Variants of a minibinder against the thioesterase THEM4

The starting design is a 70-residue minibinder that lays its single strand along a strand of its target and rests its second helix against the neighboring surface. The target is acyl-coenzyme A thioesterase THEM4 from Bacillota, possibly one domain of the full protein. All structures and binding outcomes here are computed predictions, not measurements.

Target sequence: MEIEDSEMCFACGKDNPIGLKLDFELNDDVVETTFTPRNVHQGFTGIVHGGLLSTLLDEAMANLLYLQDLKAVTAKMEVKFRQPVSIGEDLTITGWIEREKKRTINTVAKILNQDQQKVAEAEAVFIKQNE

Starting design: MSEAETRRRMAAALRRAVANYGESRRRGERIVTIDIDLTPDEPFPPVPLYRRLFRAFLAALFEELARFFQ

Computed backbone of the complex, before any changes:
């Protein structure tokens, strides 16, 4: 099993026609975006793939730090899937810093559906990069 | 850490995450939790490189988990 980066990655590749095109906004130290899954994002017929949800959560936390000019690398991440997400559901993804210490940053992200139910969430620990 | 060493550590973390997920599913756990532990050694790779590799790691994890659903 090998890790390869690619411009064709469905989650991050700009040359992939089904790649995610997320615009995160930072307001009051909370990053936010919205996303509506399409047929190409399903794992089972009609159900959104958990990997897509994990990618949305990761992008939220990474963009949170980027928009706050914090240079850090992901050391740990925990993702919880609380309920299935159907194709066509309008999702809101938010993220914020839970705690900032000398060497580390703890972040949290969540995904809500249109009924304000939490469908997935993540916690991460980033290690600050010395310049 | 070199790019090659970072890729190797992420590949190992990928195998652990897939194994833990497979075990959780076999036990019928209701809330699915995926734990990723990379904890890089200093000196860290440059942030842009690390971010690129981590996105690839998540993509690979996504593909592996999808195979358990086929």
């Amino acid at each position: 099993m090998e890790i390869e980066d690619s411009e064709m990655c469905f989650a991050c590749g700009k040359d992939n026609p089904i790649g995610l095109k997320l615009d995160f906004e930072l307001n009051d130290d909370v990053v936010e975006t919205t996303f509506t899954p399409r047929n190409v994002h399903q794992g089972f017929t009609g159900i959104v793939h958990g990997g897509l949800l994990s990618t949305l959560l990761d992008e939220a936390m990474a963009n949170l730090l980027y928009l706050q000019d914090l240079k850090a690398v992901t050391a740990k991440m925990e993702v919880k899937f609380r309920q299935p997400v159907s194709i066509g559901e309008d999702l809101t993804i938010t993220g914020w810093i839970e705690r900032e210490k000398k060497r580390t940053i703890n972040t949290v992200a969540k995904i809500l559906n249109q009924d304000q139910q939490k469908v997935a969430e993540a916690e991460a620990v980033f290690i600050k990069q010395n310049e | 850490m070199s790019e090659a060493e970072t890729r190797r550590r992420m590949a190992a973390a990928l195998r652990r995450a897939v194994a833990n997920y497979g075990e959780s599913r076999r036990r019928g756990e209701r809330i699915v939790t995926i734990d990723i532990d990379l904890t890089p050694d200093e000196p860290f790779p440059p942030v842009p490189l690390y971010r690129r590799l981590f996105r690839a790691f998540l993509a690979a994890l996504f593909e592996e988990l999808a195979r358990f659903f086929q």

Binder Val32, Ile34 and Ile36 pair backbone to backbone with target Phe81, Val79 and Met77. The following loop crosses target Val73, Ile127 and Gln129. In the second helix, binder Arg51 and Arg55 meet an acidic patch formed by target Asp58 and Glu59, while binder Tyr50, Phe54 and Phe62 set their rings against the surface. The first helix lies by the target's N-terminus. Each mutant is built on the best design so far, the incumbent, and compared with it. Edits always name binder residues.

Mutant 1 is Leu14Ser, in the first helix, where the leucine rests against target Met1. The predicted outcome for binding is a large decline, and the start remains the incumbent. The mutant cannot be placed reliably on the target. A small polar serine may weaken both the hydrophobic contact and the helix that presents it.

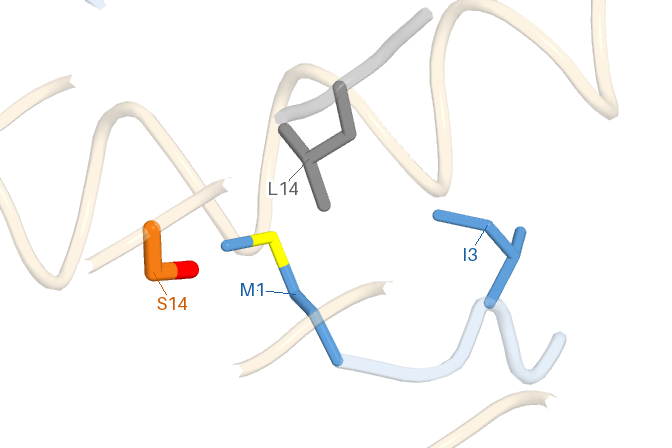
Leu14Ser is laid onto the earlier pose, with the old side chain gray, the new one orange, and target Met1 and Ile3 blue. In every panel, a dashed line is a polar contact in that particular model; the text counts only contacts that most of the models share.

Mutant 2 is Ala66His, late in the second helix, where the alanine touches target His49. The edit has a roughly neutral influence on predicted binding and is not kept. The new histidine hydrogen-bonds to target His49 and reaches target Gly43, while binder Arg55 leaves target Cys12. The site seems to have room for a larger polar group without rewarding it.

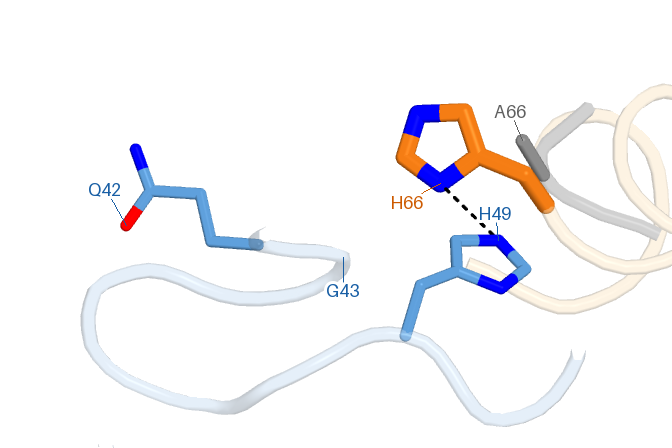
Ala66His is shown with target Gln42, Gly43 and His49.

Mutant 3 is Ala11Val + Phe44His + Ala66Asn. Binder Ala11, in the first helix, grazes target Met1 and Ile3; binder Phe44, in the loop, covers target Val73, Ile127 and Gln129; and binder Ala66 meets target His49. With these edits the binder is expected to bind less tightly, so the incumbent stays. The valine only brushes target Ile3, the histidine loses target Gln129, and the asparagine hydrogen-bonds to target His49. A polar ring over a largely hydrophobic patch is a plausible cost, though it is not tested alone.

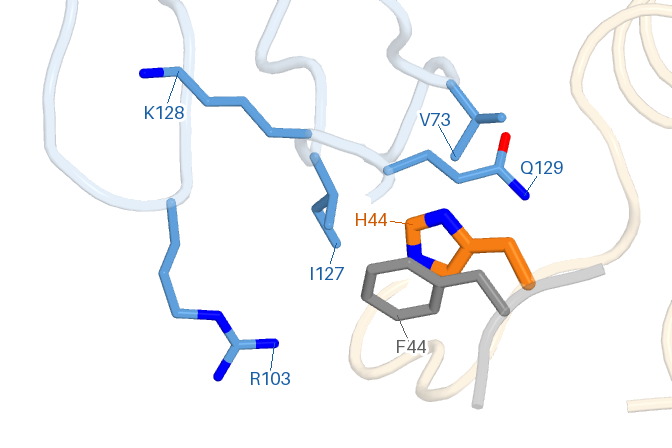
Phe44His is shown with target Val73, Ile127 and Gln129.

Mutant 4 is Phe44Leu alone, replacing the ring that lies over target Val73, Ile127 and Gln129. The computed verdict is beneficial, and this mutant becomes the incumbent. Leucine touches the same residues, so the contacts do not explain the gain. It may simply fit the patch more comfortably while keeping it hydrophobic.

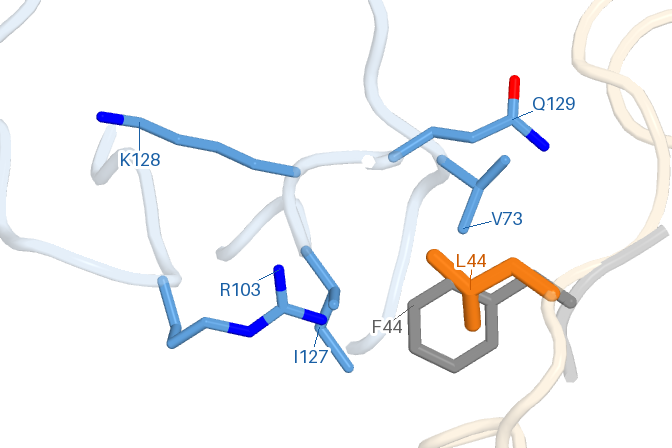
Phe44Leu is shown with target Val73, Ile127 and Gln129.

Mutant 5 is Glu42Tyr + Arg51Glu + Phe62Leu. In the incumbent, loop residue Glu42 forms a salt bridge with target Arg103. Binder Arg51 pairs with target Asp58 and Glu59 and touches target Ala62, while binder Phe62 covers target Gly50, Gly51, Ser54 and Phe81. Together the edits sharply lower predicted affinity and are dropped. The salt bridges disappear, the leucine retains only target Gly51 and Ser54, and the binder's loop loses part of its hold. Placing a carboxylate near an acidic patch probably adds repulsion to the lost packing.

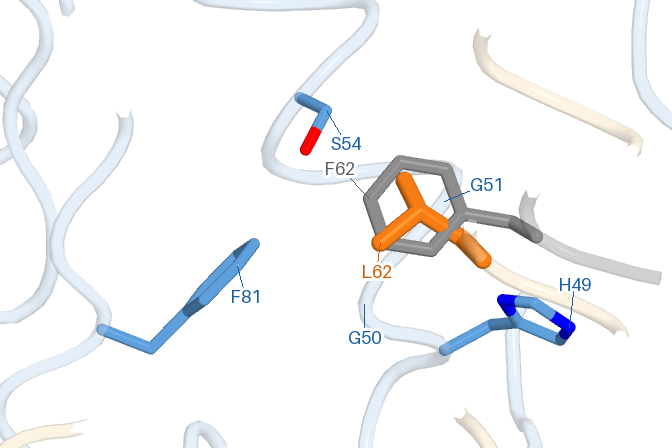
Phe62Leu is shown with target His49, Gly50, Gly51, Ser54 and Phe81.

Mutant 6 is Glu63Ala, at a second-helix position with no lasting partner on the target. The prediction is essentially no change in affinity, and the incumbent stands. The alanine also stays clear of the target, while binder Arg52 picks up target Asp5. This position appears to matter little to the interface.

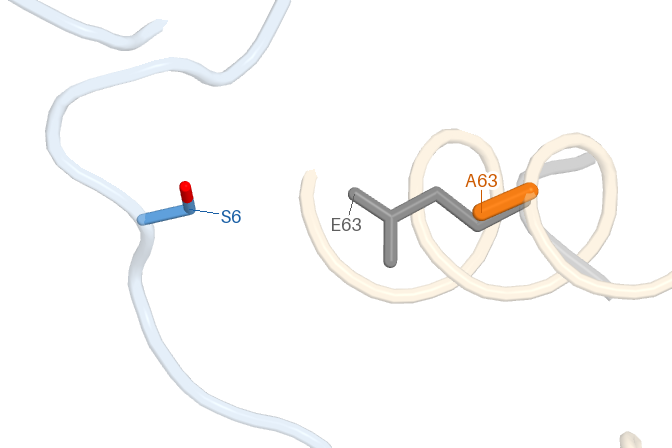
Glu63Ala is shown with target Ser6.

Mutant 7 is Leu44Met + Arg55Lys + Phe62Val. The leucine sits on target Val73, Ile127 and Gln129, the arginine pairs with target Glu59, and the phenylalanine spans target Gly50, Gly51, Ser54 and Phe81. The modelled outcome is a decline in binding, and none of the edits is kept. Methionine only skims its patch, lysine fails to keep the salt bridge, and valine reaches just target His49 and Gly51. Each site loosens, so the cost may be shared.

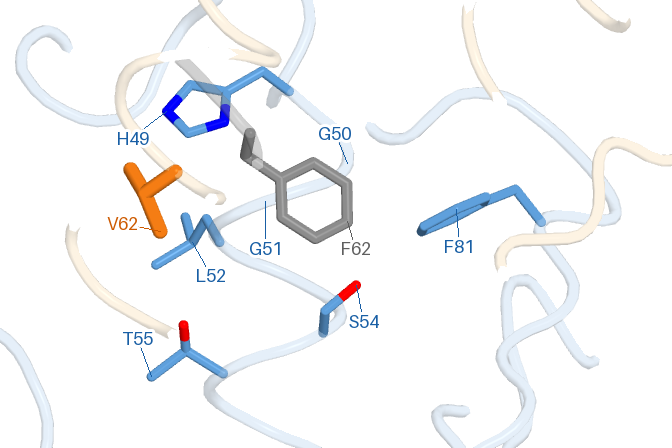
Phe62Val is shown with target His49, Gly50, Gly51, Ser54 and Phe81.

Mutant 8 is Val32Ser + Ile36Tyr + Arg55Trp. The valine and isoleucine make backbone hydrogen bonds and packing contacts with target Phe81 and Met77, respectively, and the arginine pairs with target Glu59. The combination is predicted to strongly disfavor binding and is set aside. No dependable complex emerges. Serine removes a branched hydrophobic group that suits a strand, and the large rings may crowd their sites, but these effects cannot be separated.

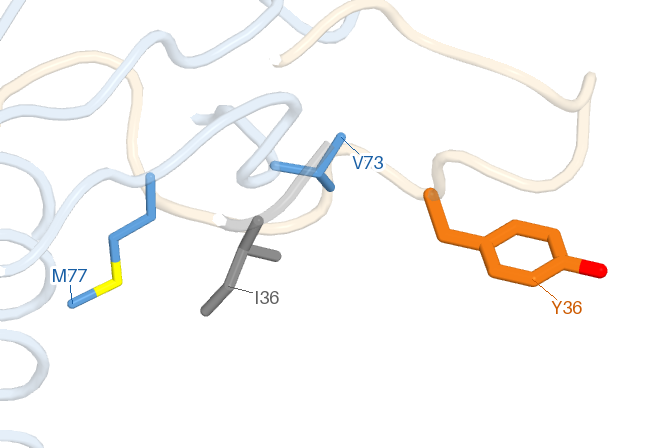
Ile36Tyr is laid onto the earlier pose beside target Val73 and Met77.

Mutant 9 is Ile34Leu + Leu44Phe + Val47Ala. Binder Ile34 pairs with target Val79 and leans on target Phe81, binder Leu44 covers the patch around target Ile127, and binder Val47, early in the second helix, touches target Lys71 and Gln129. This mutant is expected to bind less tightly, leaving the incumbent in place. The new leucine keeps the strand pairing, but the phenylalanine misses target Ile127 and the alanine falls out of contact. Undoing Phe44Leu probably contributes, given mutant 4.

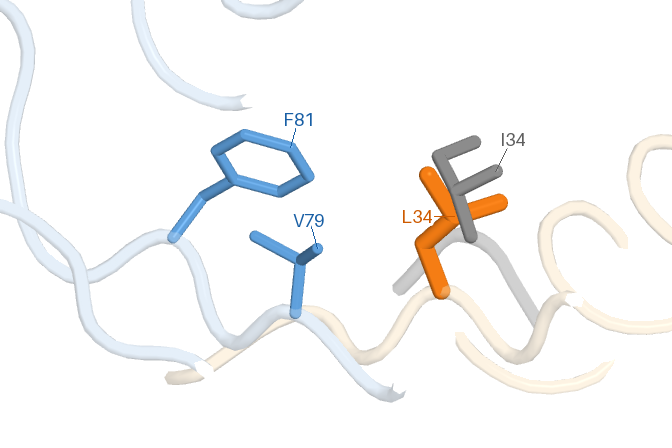
Ile34Leu is shown with target Val79 and Phe81.

Mutant 10 is Pro40Phe + Pro45Ile + Arg51Val. In the binder's loop, Pro40 rests on target Ala75 and Ile127, and the Pro45 backbone hydrogen-bonds to target Gln129. Binder Arg51 engages the acidic patch. The computed verdict is detrimental, and the edits are discarded. The phenylalanine touches target Ile127 and bonds through its backbone to target Arg103, but the isoleucine and valine find no regular partner. The pose shifts, with binder Arg30 replacing Val32 opposite target Phe81. Losing the prolines may leave the loop less ordered, and valine may be too short to fill the arginine's place.

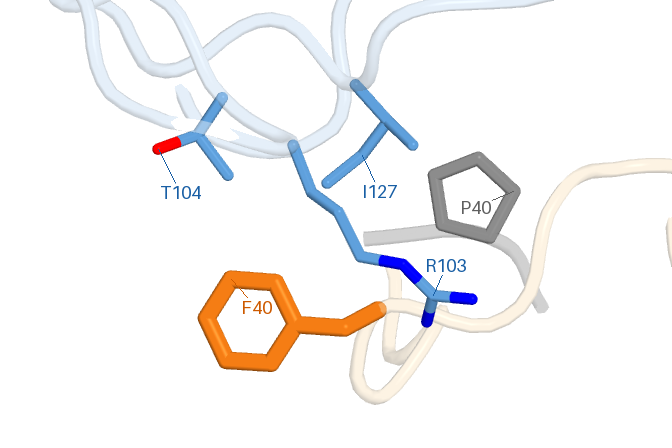
Pro40Phe is shown with target Arg103, Thr104 and Ile127, with the old binder laid onto the new pose.

Mutant 11 is Arg51Tyr + Arg52Phe + Gln70Leu. Binder Arg51 bridges to target Asp58 and Glu59 and touches target Ala62, whereas its helix neighbor Arg52 and the terminal Gln70 have no persistent target contacts in the incumbent. The edits raise predicted affinity, and all three pass into the new incumbent.

The tyrosine lies against target Ala62 and Val73 and hydrogen-bonds with target Thr74, including its backbone. The phenylalanine reaches target Ile3, and the leucine stays off the target. The strand pairing slides by two residues, so binder Arg30 faces target Phe81 and binder Val32 faces target Val79. A similar shift appears in mutant 10, so it is unlikely to be enough by itself. Aromatic packing and the tyrosine's hydrogen bonds may more than repay the lost salt bridges, although neither aromatic edit is tested alone.

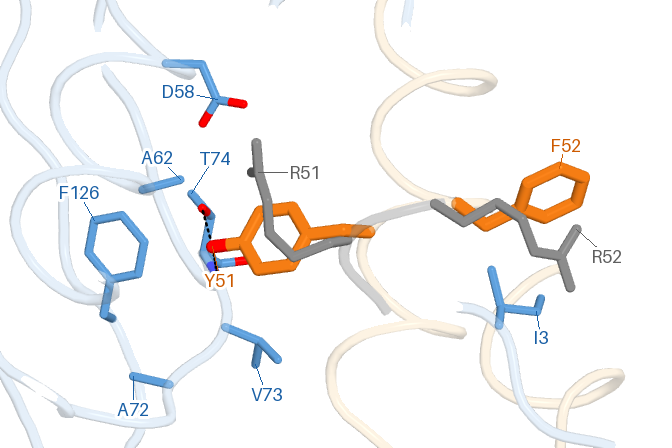
Arg51Tyr and Arg52Phe are shown with target Ile3, Asp58, Ala62, Val73 and Thr74.

Mutant 12 is Tyr50Ala, removing a second-helix ring that lies on target Val73 and Thr74 and hydrogen-bonds to the latter's backbone. The result is a predicted loss in affinity, so the tyrosine stays. Alanine keeps only target Val73, and binder Tyr51 also loses its hold on target Val73 and Thr74. Binder Tyr50 likely both grips the target and helps position its neighbor.

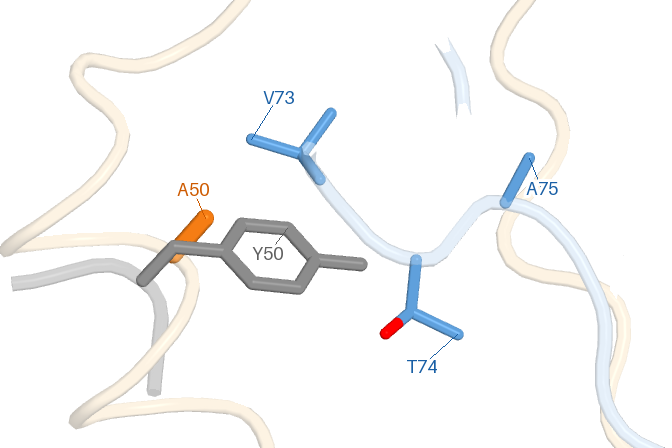
Tyr50Ala is shown with target Val73, Thr74 and Ala75.

Mutant 13 is Leu70Gln, restoring the starting residue at the binder's C-terminus, where leucine makes no sustained contact. The predicted outcome for binding is an improvement, and this becomes the incumbent. Glutamine does not engage the target either. Elsewhere, binder Phe62 gains target His49 and binder Leu58 leaves target Asp58, which does not clearly explain the result. A polar residue may better suit an exposed chain end, and the gain in mutant 11 now appears to belong to the aromatic pair.

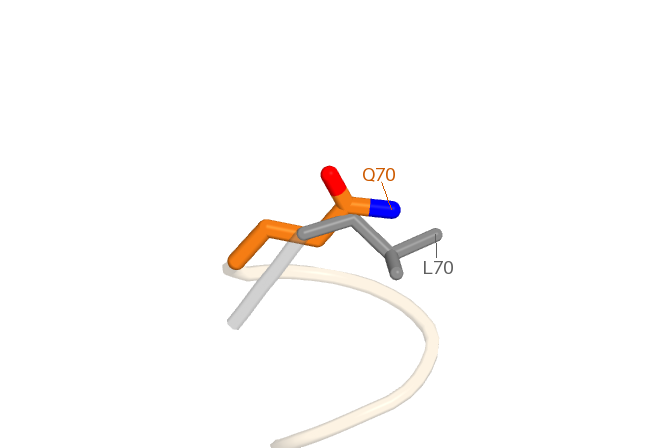
Leu70Gln is shown with no target residue near enough to draw.

Mutant 14 is Ile34Phe + Leu38His + Leu58His. In the shifted pose, binder Ile34 pairs with and presses against target Met77. Binder Leu58 touches the same methionine from the helix, and binder Leu38 meets target Ala75 from the loop. The edits strongly disfavor modelled binding and are not kept. The phenylalanine preserves the backbone pairing but packs against target Thr74, Ala75 and Lys76 instead. Binder His38 moves to target Ile127, binder His58 hydrogen-bonds to target Ser54, and binder Phe54 loses target Met77. The likely cost is the breakup of the hydrophobic cluster around that methionine.

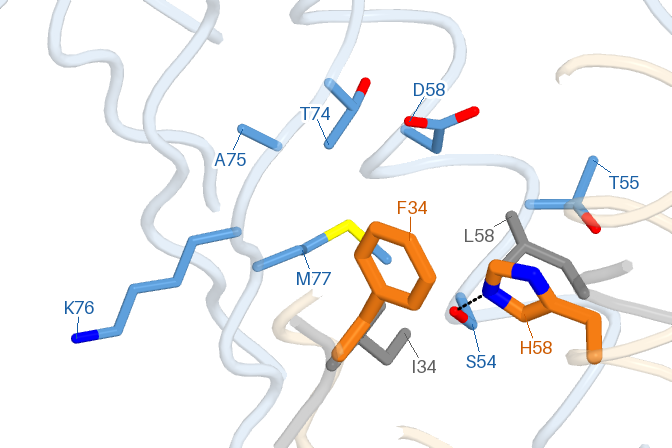
Ile34Phe and Leu58His are shown with target Ser54, Thr74, Ala75, Lys76 and Met77.

Mutant 15 is Phe62Asp, replacing the ring that spans target His49, Gly50, Gly51, Ser54 and Phe81. The binder is expected to bind far less tightly, and the incumbent holds. Aspartate hydrogen-bonds to the backbone of target Gly50 but gives up target Ser54 and Phe81. Glycines leave an open surface that a flat ring can cover, and a hydrogen bond probably cannot offset lost packing and a partly buried charge.

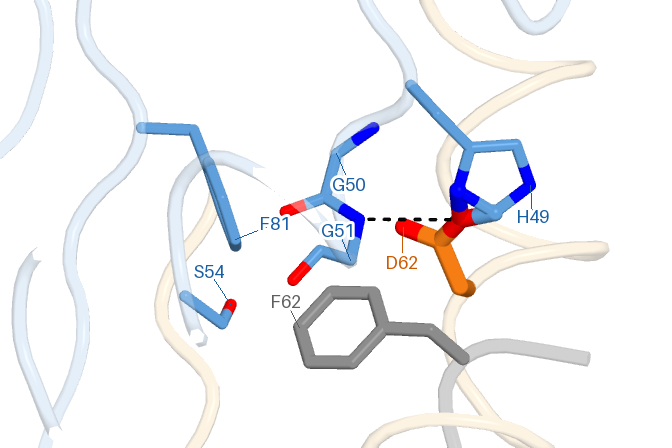
Phe62Asp is shown with target His49, Gly50, Gly51, Ser54 and Phe81.

Mutant 16 is Ile34Met, at the strand position paired with target Met77. The computed verdict is strongly detrimental, and isoleucine stays. No trustworthy placement is found, so there are no new contacts to read. Hydrophobicity alone seems insufficient here: branched isoleucine likely steadies the strand and fills its space in a way that flexible methionine does not.

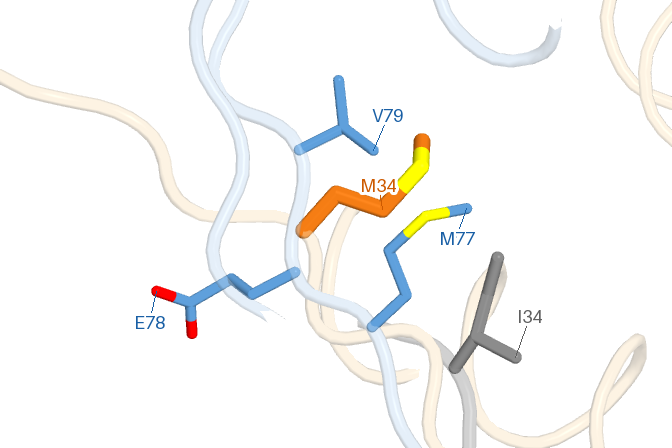
Ile34Met is laid onto the earlier pose beside target Met77, Glu78 and Val79.

Mutant 17 is Ile31Thr, at a strand position lying against target Glu78 and Lys80. The edit leaves predicted affinity about unchanged and is not adopted. Threonine keeps both neighbors, and binder Tyr51 gains a hydrogen bond to the backbone of target Ala72. Between these charged residues, a polar side chain with similar branching apparently serves as well as a hydrophobic one.

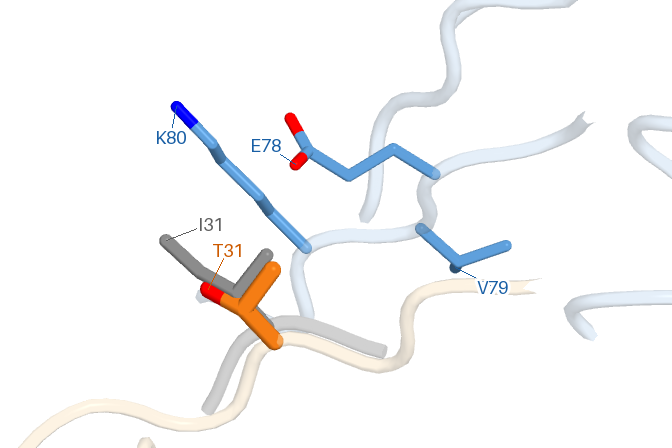
Ile31Thr is shown with target Glu78, Val79 and Lys80.

Mutant 18 is Ile34Met + Asp41Met + Pro45Ser. The isoleucine pairs with target Met77, while in the loop the aspartate grazes target Arg103 and the proline's backbone bonds to target Gln129. The prediction is a large loss in affinity, and the incumbent is unchanged. The binder's position becomes uncertain. Ile34Met does the same alone, so it could account for the result, and the loop edits cannot be judged.

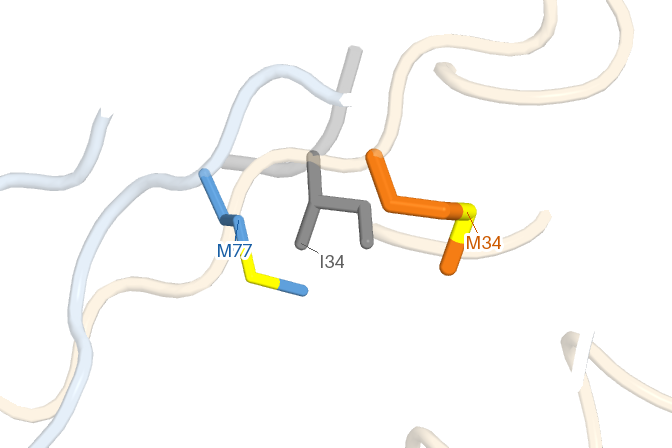
Ile34Met is laid onto the earlier pose beside target Met77.

Mutant 19 is Ile34Pro + Ile36Arg + Leu38Val. The isoleucines pair with the backbones of target Met77 and Ala75, respectively, and the leucine also touches that alanine. The modelled outcome is a steep decline in binding, and the edits are dropped. The mutant has no well-defined seat on the target. Proline lacks the amide hydrogen used in strand pairing, making it a likely contributor, though the other edits may also disturb packing.

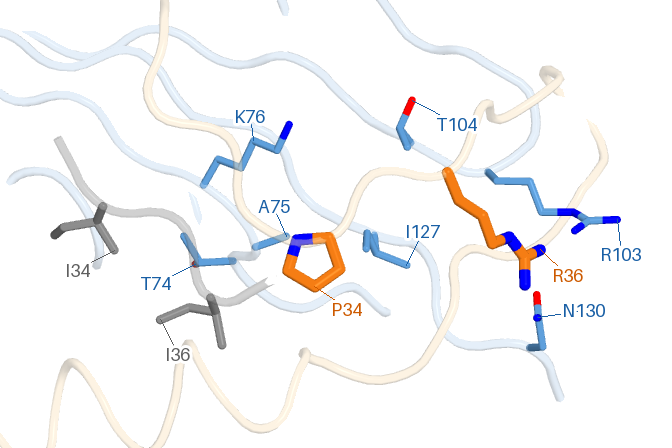
Ile34Pro and Ile36Arg are laid onto the earlier pose near target Thr74, Ala75, Lys76, Arg103 and Ile127.

The best design overall is mutant 13, which differs from the start by Phe44Leu + Arg51Tyr + Arg52Phe. It ranks far above the start in predicted binding, and its interface is modelled with confidence.

Final design: MSEAETRRRMAAALRRAVANYGESRRRGERIVTIDIDLTPDEPLPPVPLYYFLFRAFLAALFEELARFFQ

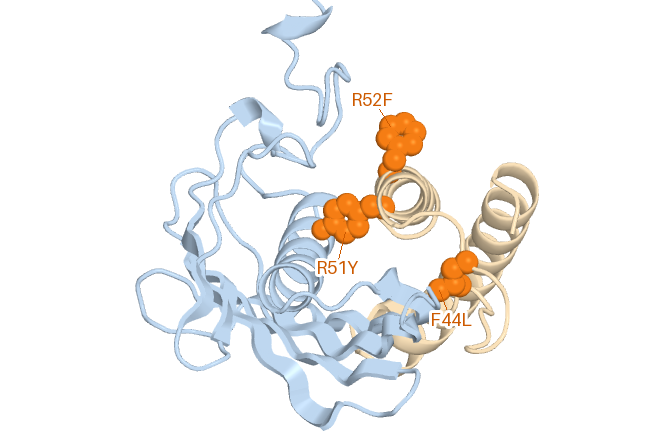
The final complex is shown with the target pale blue, the binder pale orange, and the side chains that differ from the start as orange spheres.

Against this target, the predictions favor a binder that pairs along the exposed strand, with binder Arg30, Val32, Ile34 and Ile36 bonded to the backbones of target Phe81, Val79, Met77 and Ala75. Isoleucine is preferred at binder position 34, where it joins binder Phe54 and Leu58 around target Met77. In the binder's loop, leucine is favored over phenylalanine at position 44, against target Val73 and Ile127.

On the binder's second helix, the predictions favor aromatic side chains: Tyr50 against target Val73 and Thr74, and Phe62 over the surface around target Gly50 and Gly51. Binder Tyr51 and Phe52 are favored as a pair, although of these only the tyrosine keeps a clear contact in the final model, with target Ala62. Binder Arg55 retains its salt bridge to target Glu59. Binder positions 31, 63 and 66 tolerate the single edits tried, and the C-terminus does better with glutamine than leucine. The clearest things to avoid in the binder are methionine at 34, alanine at 50 and aspartate at 62. Combined edits also caution, less directly, against proline in the pairing strand, polar groups in the cluster around target Met77, and negative charge facing the target's acidic patch.